# Design review: a minibinder for a Pikeienuella antibiotic biosynthesis monooxygenase

The starting design is a 69-residue minibinder that lays its second and third helices against an antibiotic biosynthesis monooxygenase from Pikeienuella. All structures and outcomes here are computed predictions, and none comes from an experiment.

Target sequence: MIVITGEIEFHPEDAWPAMSAALAMMESSAAEDGCFVYRFYADILNPRRFRVYEEWRDEAALQAHFRSPHMAVFQEKLGKLRVLDRRLYRMSVDVVASLGAGAGGV

Starting binder sequence: NEIFEALKKALEEADDPDSFLQALFVVEIYLASNDASGDEESKKEAKELRKLRKEVVDKKAEEQAKKKQ

Predicted structure:
């Protein structure tokens, strides 16, 4: 399994088009074969800073995502926005284990 | 139901992104409860709120783009 996660911060004046782009991207990406999770989260302390969290079955699924028409549309939309910070990370995950809600986790 | 209608109104009346995100926080809690329910009314409400969420954001983005032309 592959996890993609990162943060993107937008200029305050671009918040509406950033949310519009993010909502469209979530809808399209969630429908892809091999996408387990694709979600943007707004930071409580700075709502113009989004965290993306993605889970992909394998490399083939992730590469298909990068080549998708909705990825091209998303990148075009992002190109028109003022991005103040962008950091994206990829992780290879071998094992996933639940900590349970009562174990003192978040 | 009254909670559903209040949440629709809160999304529609949000004038700025911060107010919208505040309303969306409560909407997402409601959506999670409806998804867990599984009954048809809960599914219908969830579909309608997800559609409204997108429509409000897209309309605001379009309005902003027109002002900059």

The site centers on a target helix bearing Trp16, Met19, Ser20 and Leu23. Binder helix 2 meets it with Pro17, Phe20 and Leu21, and helix 3 with Arg53, Val57, Asp58, Lys60 and Ala61. Around this largely nonpolar patch, binder Asp18, Glu28 and Lys68 form salt bridges with target Arg48, Arg39 and Asp14, respectively.

Each variant is made from the current lead, initially the starting design. Residues belong to the binder unless marked as the target's.

## 1. Arg53Asn

Arg53Asn, in helix 3, is computed to be unfavorable. Arginine lies against target Leu23, despite the nearby positive charge of target Arg39. Asparagine removes that repulsion, yet the binder is no longer placed reliably, suggesting that arginine's long side chain is worth its cost.

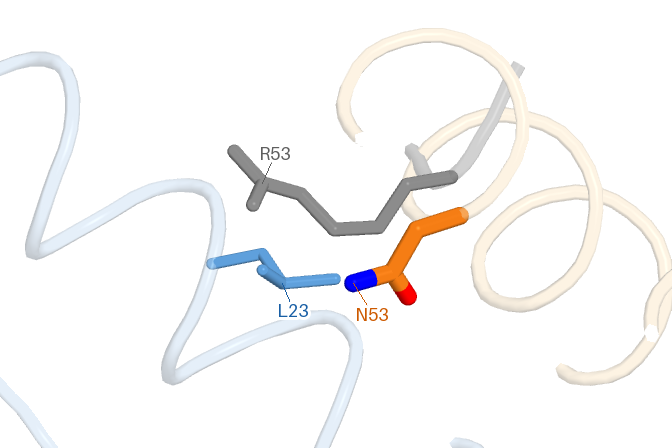
Arg53Asn beside target Leu23, with the old side chain in gray, the new one in orange and the target in blue. Dashes in these pictures mark polar contacts in a single prediction; the text counts only contacts that most of the models share.

## 2. Val57Ile

With Val57Ile, predicted binding is greatly reduced. Valine in helix 3 touches target Trp16, Met19, Ser20 and Leu23, whereas isoleucine yields no dependable binding mode. The center of the interface probably lacks room for the extra carbon.

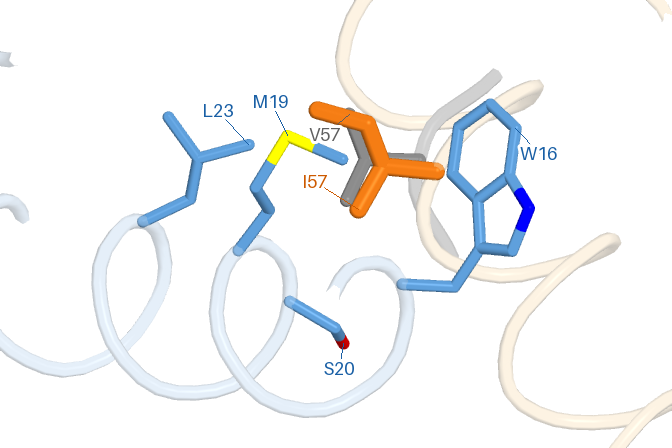
Val57Ile with target Trp16, Met19, Ser20 and Leu23.

## 3. Pro17Trp

Pro17Trp makes the design less likely to bind, by the model. The compact proline in helix 2 rests on target Ala15 and Trp16, and with tryptophan the docking becomes uncertain. The indole may be too bulky, or proline's backbone rigidity may be missed.

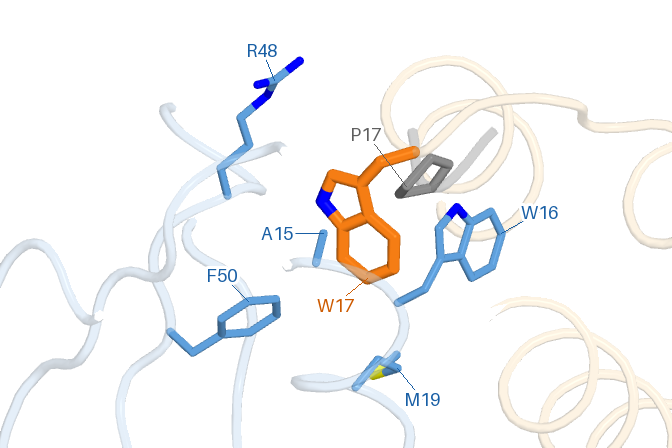
Pro17Trp with target Ala15, Trp16, Met19, Arg48 and Phe50.

## 4. Arg53Met and Val57Ala

When Arg53Met and Val57Ala are combined, the modelled interface deteriorates. Methionine only grazes target Leu23, and alanine keeps just target Ser20 among valine's partners, although Lys54 now reaches target Ala24. Thinner nonpolar contact could explain the loss, but this variant cannot assign it to either mutation.

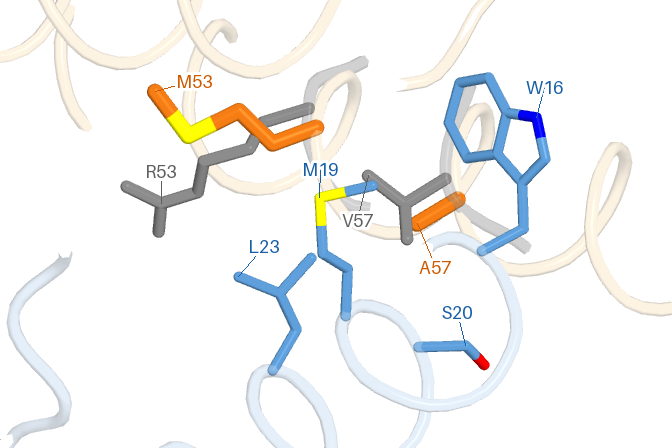
Arg53Met and Val57Ala with target Trp16, Met19, Ser20 and Leu23.

## 5. Asp15Leu

Asp15Leu leaves predicted binding essentially unchanged, and the starting design remains the current lead. This loop aspartate brushes target Trp16, while leucine finds no lasting partner, so the added hydrophobic surface apparently goes unused.

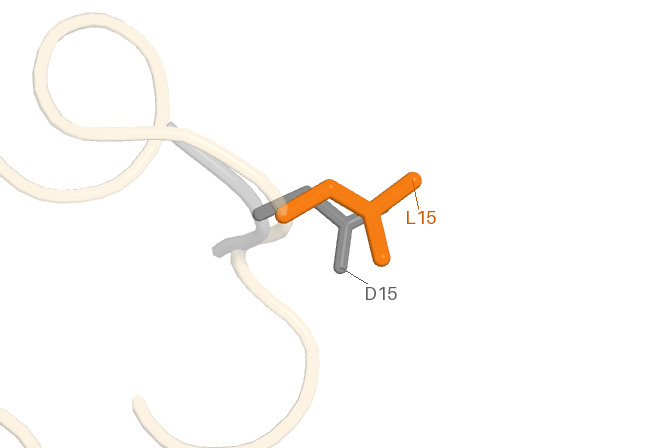
Asp15Leu, with no target residue near enough to draw.

## 6. Ser19Ala

Ser19Ala is computed to be favorable and joins the current lead. Neither residue holds a contact with the target, so the benefit is presumably indirect. Alanine favors helices more than serine does and may steady helix 2 between the interface residues Asp18 and Phe20.

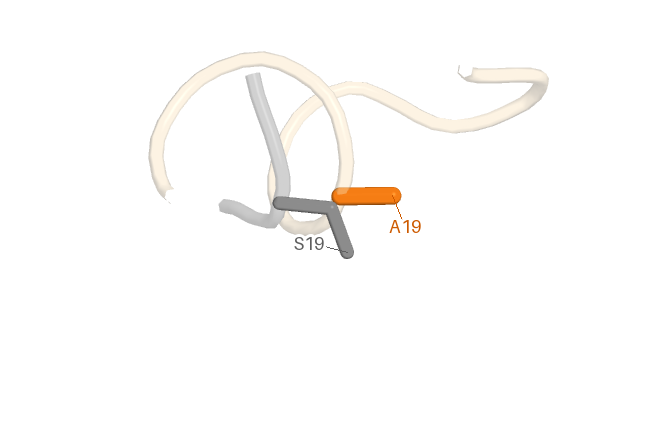
Ser19Ala, with no target residue in drawing range.

## 7. Val57Ala

With Val57Ala, the modelled interface improves, and the mutation is carried forward. Alanine retains target Ser20 but gives up target Trp16, Met19 and Leu23. Elsewhere, Lys54 gains contact with target Ala24 and Ala61 loses target Trp16, as though the smaller side chain lets helix 3 settle differently.

This fits the crowding inferred for isoleucine. It also casts suspicion on Arg53Met in variant 4, although that variant lacks Ser19Ala and the comparison is imperfect.

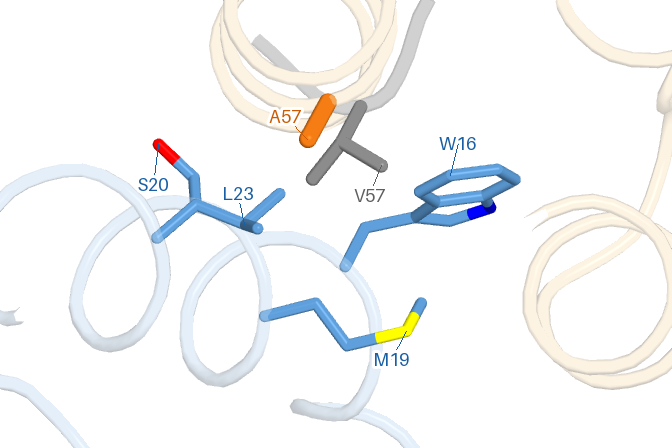
Val57Ala with target Trp16, Met19, Ser20 and Leu23.

## 8. Pro17Ala and Gln64Ala

Together, Pro17Ala and Gln64Ala make the design far less likely to bind, by the model. In the current lead, proline meets target Ala15 and Trp16, and glutamine hydrogen-bonds to the backbone of target Glu13. With both ring and amide gone, no reliable complex emerges, and each mutation's share is unknown.

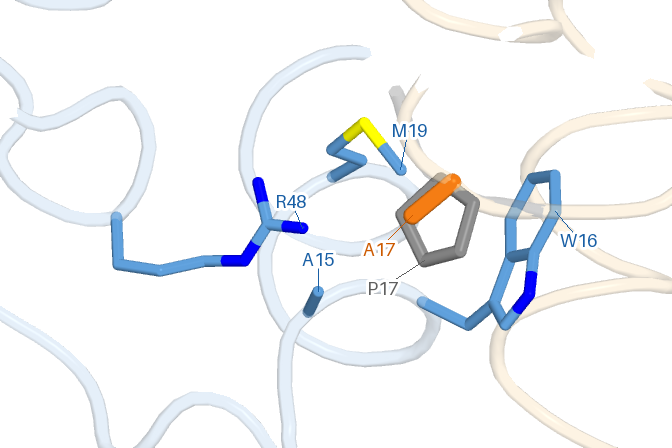
Pro17Ala, laid onto the earlier design's pose, with target Ala15, Trp16, Met19 and Arg48.

## 9. Asp15Met

Asp15Met is computed to be strongly unfavorable. Aspartate's faint touch on target Trp16 disappears, and methionine makes no stable contact. Leucine does the same without penalty in an earlier background, so the contacts do not explain this result.

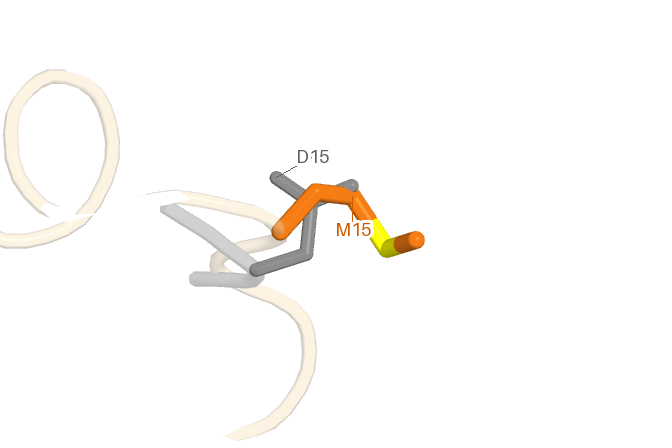
Asp15Met, with no target residue close enough to show.

## 10. Phe20Trp

Phe20Trp sharply reduces predicted binding. The phenyl ring in helix 2 sits against target Trp16, Met19 and Leu23, while tryptophan leaves the binder without a convincing placement. This nonpolar surface seems a poor match for a larger ring carrying a polar NH.

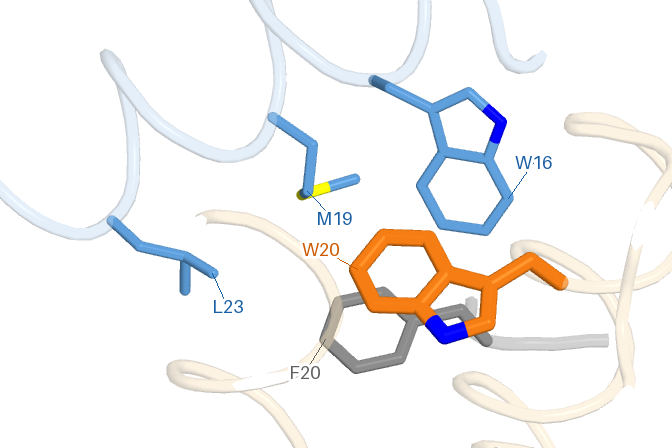
Phe20Trp with target Trp16, Met19 and Leu23.

## 11. Gln64Lys

With Gln64Lys, in helix 3, the modelled interface deteriorates. The hydrogen bond to the backbone of target Glu13 is lost, and lysine finds no consistent partner despite the acidic target Glu13 and Asp14. A well-placed amide appears more useful here than a complementary charge.

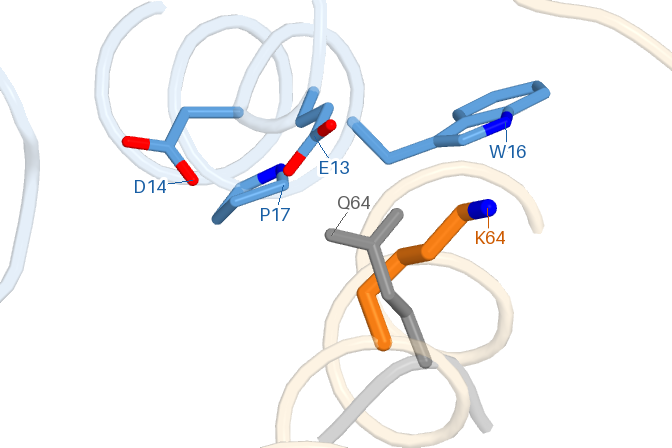
Gln64Lys with target Glu13, Asp14, Trp16 and Pro17.

## 12. Asp15Phe and Asp58Gln

The pair Asp15Phe and Asp58Gln is computed to be highly unfavorable. Beforehand, Asp15 skims target Trp16 and Asp58 hydrogen-bonds to target Ser20; afterward, the binder's position is uncertain. The longer, neutral glutamine may disrupt that bond, but an aromatic ring in the loop could equally be responsible.

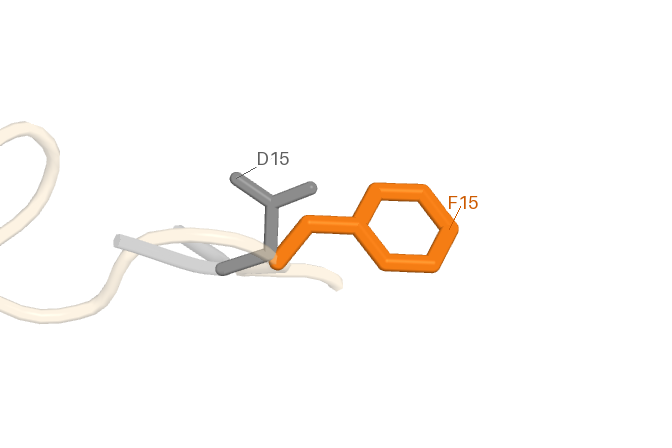
Asp15Phe, laid onto the earlier design's pose, with no target residue near enough to draw.

## 13. Pro17Val and Glu28Tyr

With Pro17Val and Glu28Tyr, predicted binding is greatly reduced. Helix 2 loses both the proline that meets target Ala15 and Trp16 and the carboxylate that pairs with target Arg39, and no trustworthy docking remains. Either loss could matter, though the result agrees with the earlier proline replacements.

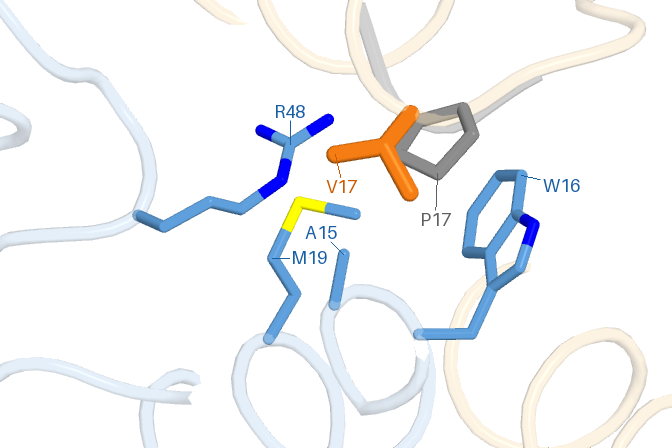
Pro17Val, laid onto the earlier design's pose, with target Ala15, Trp16, Met19 and Arg48.

## 14. Phe20Tyr and Ala57Gly

Under Phe20Tyr and Ala57Gly, the modelled interface deteriorates severely. Phenylalanine's contacts with target Trp16, Met19 and Leu23, and alanine's with target Ser20, give way to an ill-defined complex. Tyrosine may push a hydroxyl into nonpolar surroundings and glycine may loosen helix 3, but the effects cannot be separated.

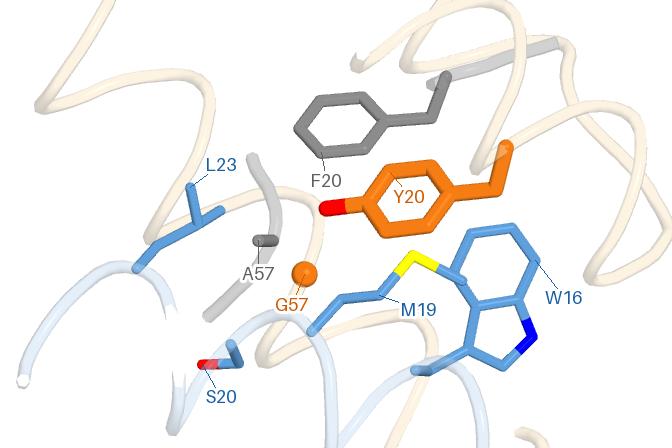
Phe20Tyr and Ala57Gly with target Trp16, Met19, Ser20 and Leu23.

## 15. Lys54Gln and Gln64Asn

With Lys54Gln and Gln64Asn, predicted binding is improved, and both enter the current lead. Where lysine simply touches target Ala24, glutamine hydrogen-bonds to the backbone of target Ser20 and Ala24 and lies against target Leu23 and Ala24. Asn64 preserves the bond to the backbone of target Glu13 with a shorter side chain. The new Gln54 contacts are a plausible source of the gain, but neither mutation is tested alone.

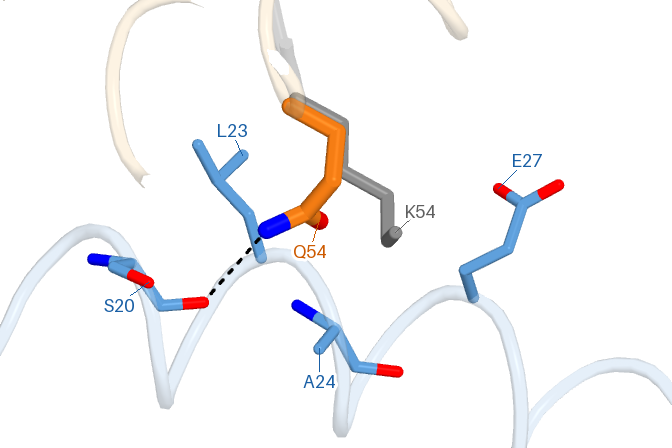
Lys54Gln with target Ser20, Leu23, Ala24 and Glu27.

## 16. Ala46Ser

Ala46Ser is computed to be roughly neutral and is not kept. Neither side chain engages the target from this part of helix 3, so the added hydroxyl seems to have little to offer.

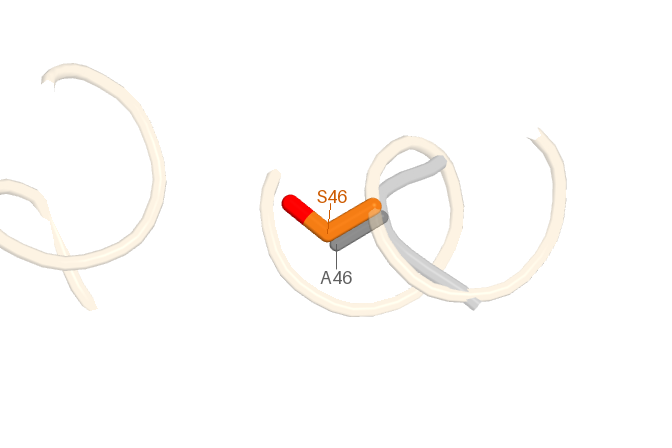
Ala46Ser, with no target residue in drawing range.

## 17. Ala61Leu

Ala61Leu makes the design much less likely to bind, by the model. Alanine touches target Pro17, and leucine adds target Trp16, but Asn64 loses its hydrogen bond to the backbone of target Glu13. The bulkier residue probably wedges this part of helix 3 away, costing more than the new contact returns.

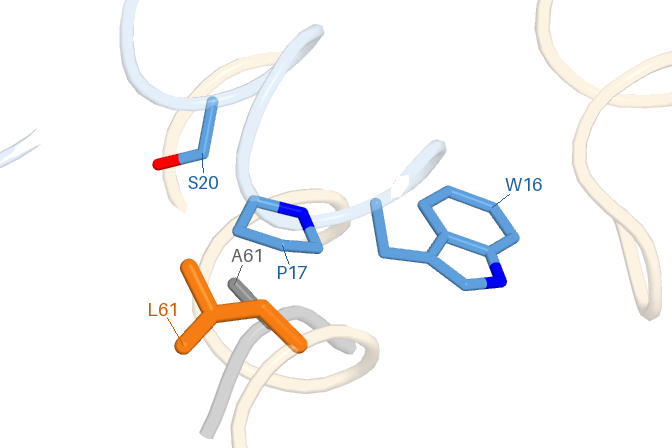
Ala61Leu with target Trp16, Pro17 and Ser20.

## 18. Leu31Ile

After Leu31Ile, predicted binding is about the same, and the current lead stands. Neither isomer makes sustained contact with the target, and helix 2 appears to tolerate the altered branching.

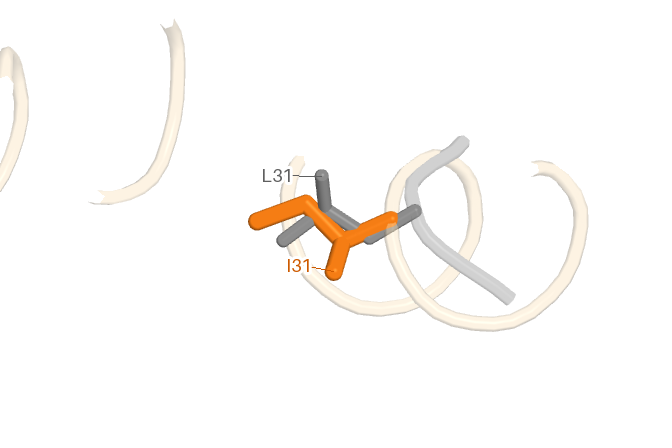
Leu31Ile, with no target residue close enough to show.

## 19. Asn1Ser

Asn1Ser leaves the modelled interface effectively unchanged and is not adopted. One small polar residue replaces another at the N-terminus, and neither has a persistent target partner.

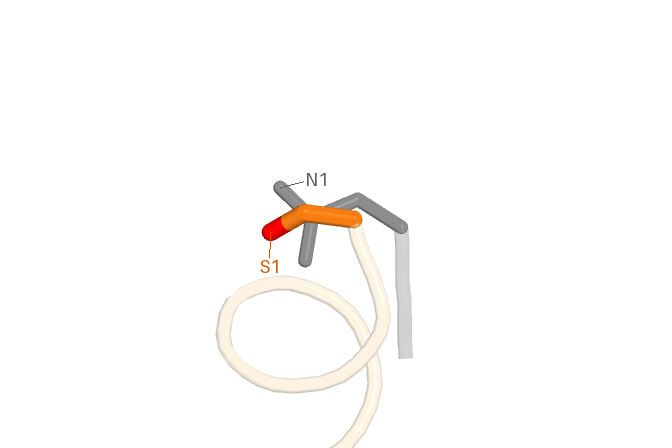
Asn1Ser, with no target residue near enough to draw.

## The final design and what the target wants

The best design is variant 15, which carries Ser19Ala, Lys54Gln, Val57Ala and Gln64Asn. Its predicted binding is greatly improved over the start, and its interface is modelled with confidence.

Final binder sequence: NEIFEALKKALEEADDPDAFLQALFVVEIYLASNDASGDEESKKEAKELRKLRQEVADKKAEENAKKKQ

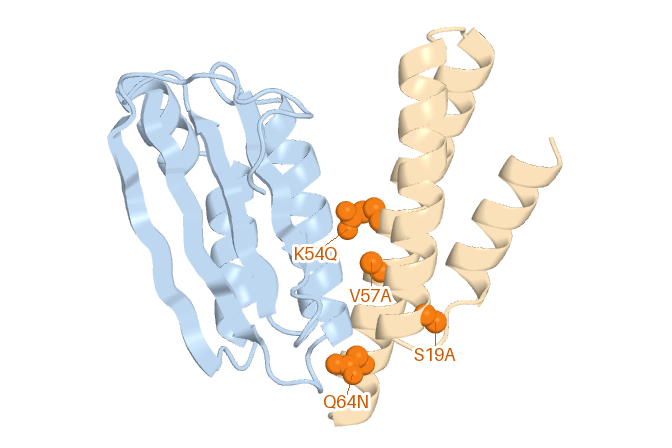
The final complex, with the target in pale blue, the binder in pale orange and the side chains that differ from the start as orange spheres.

On helix 2, the predictions favor a closely fitted nonpolar face, with Pro17, Phe20 and Leu21 covering target Ala15, Trp16, Met19 and Leu23. Alanine at position 19 helps without contacting the target. On helix 3, they favor alanine at positions 57 and 61, facing target Ser20 and Pro17, and the long Arg53 side chain against target Leu23. Neutral amides at positions 54 and 64 supply hydrogen bonds to the target backbone.

The final model also retains the hydrogen bond from Asp58 to target Ser20, the contact of Lys60 with target Trp16, and the salt bridges from Asp18, Glu28 and Lys68, although no variant isolates their value.

The predictions argue against extra bulk at positions 20, 57 and 61, replacement of Pro17, and lysine at position 64. Hydrophobic residues at loop position 15 are neutral at best. Overall, they favor small side chains where helix 3 meets the target helix, nonpolar rings alongside, and polar groups that reach the target backbone on either side.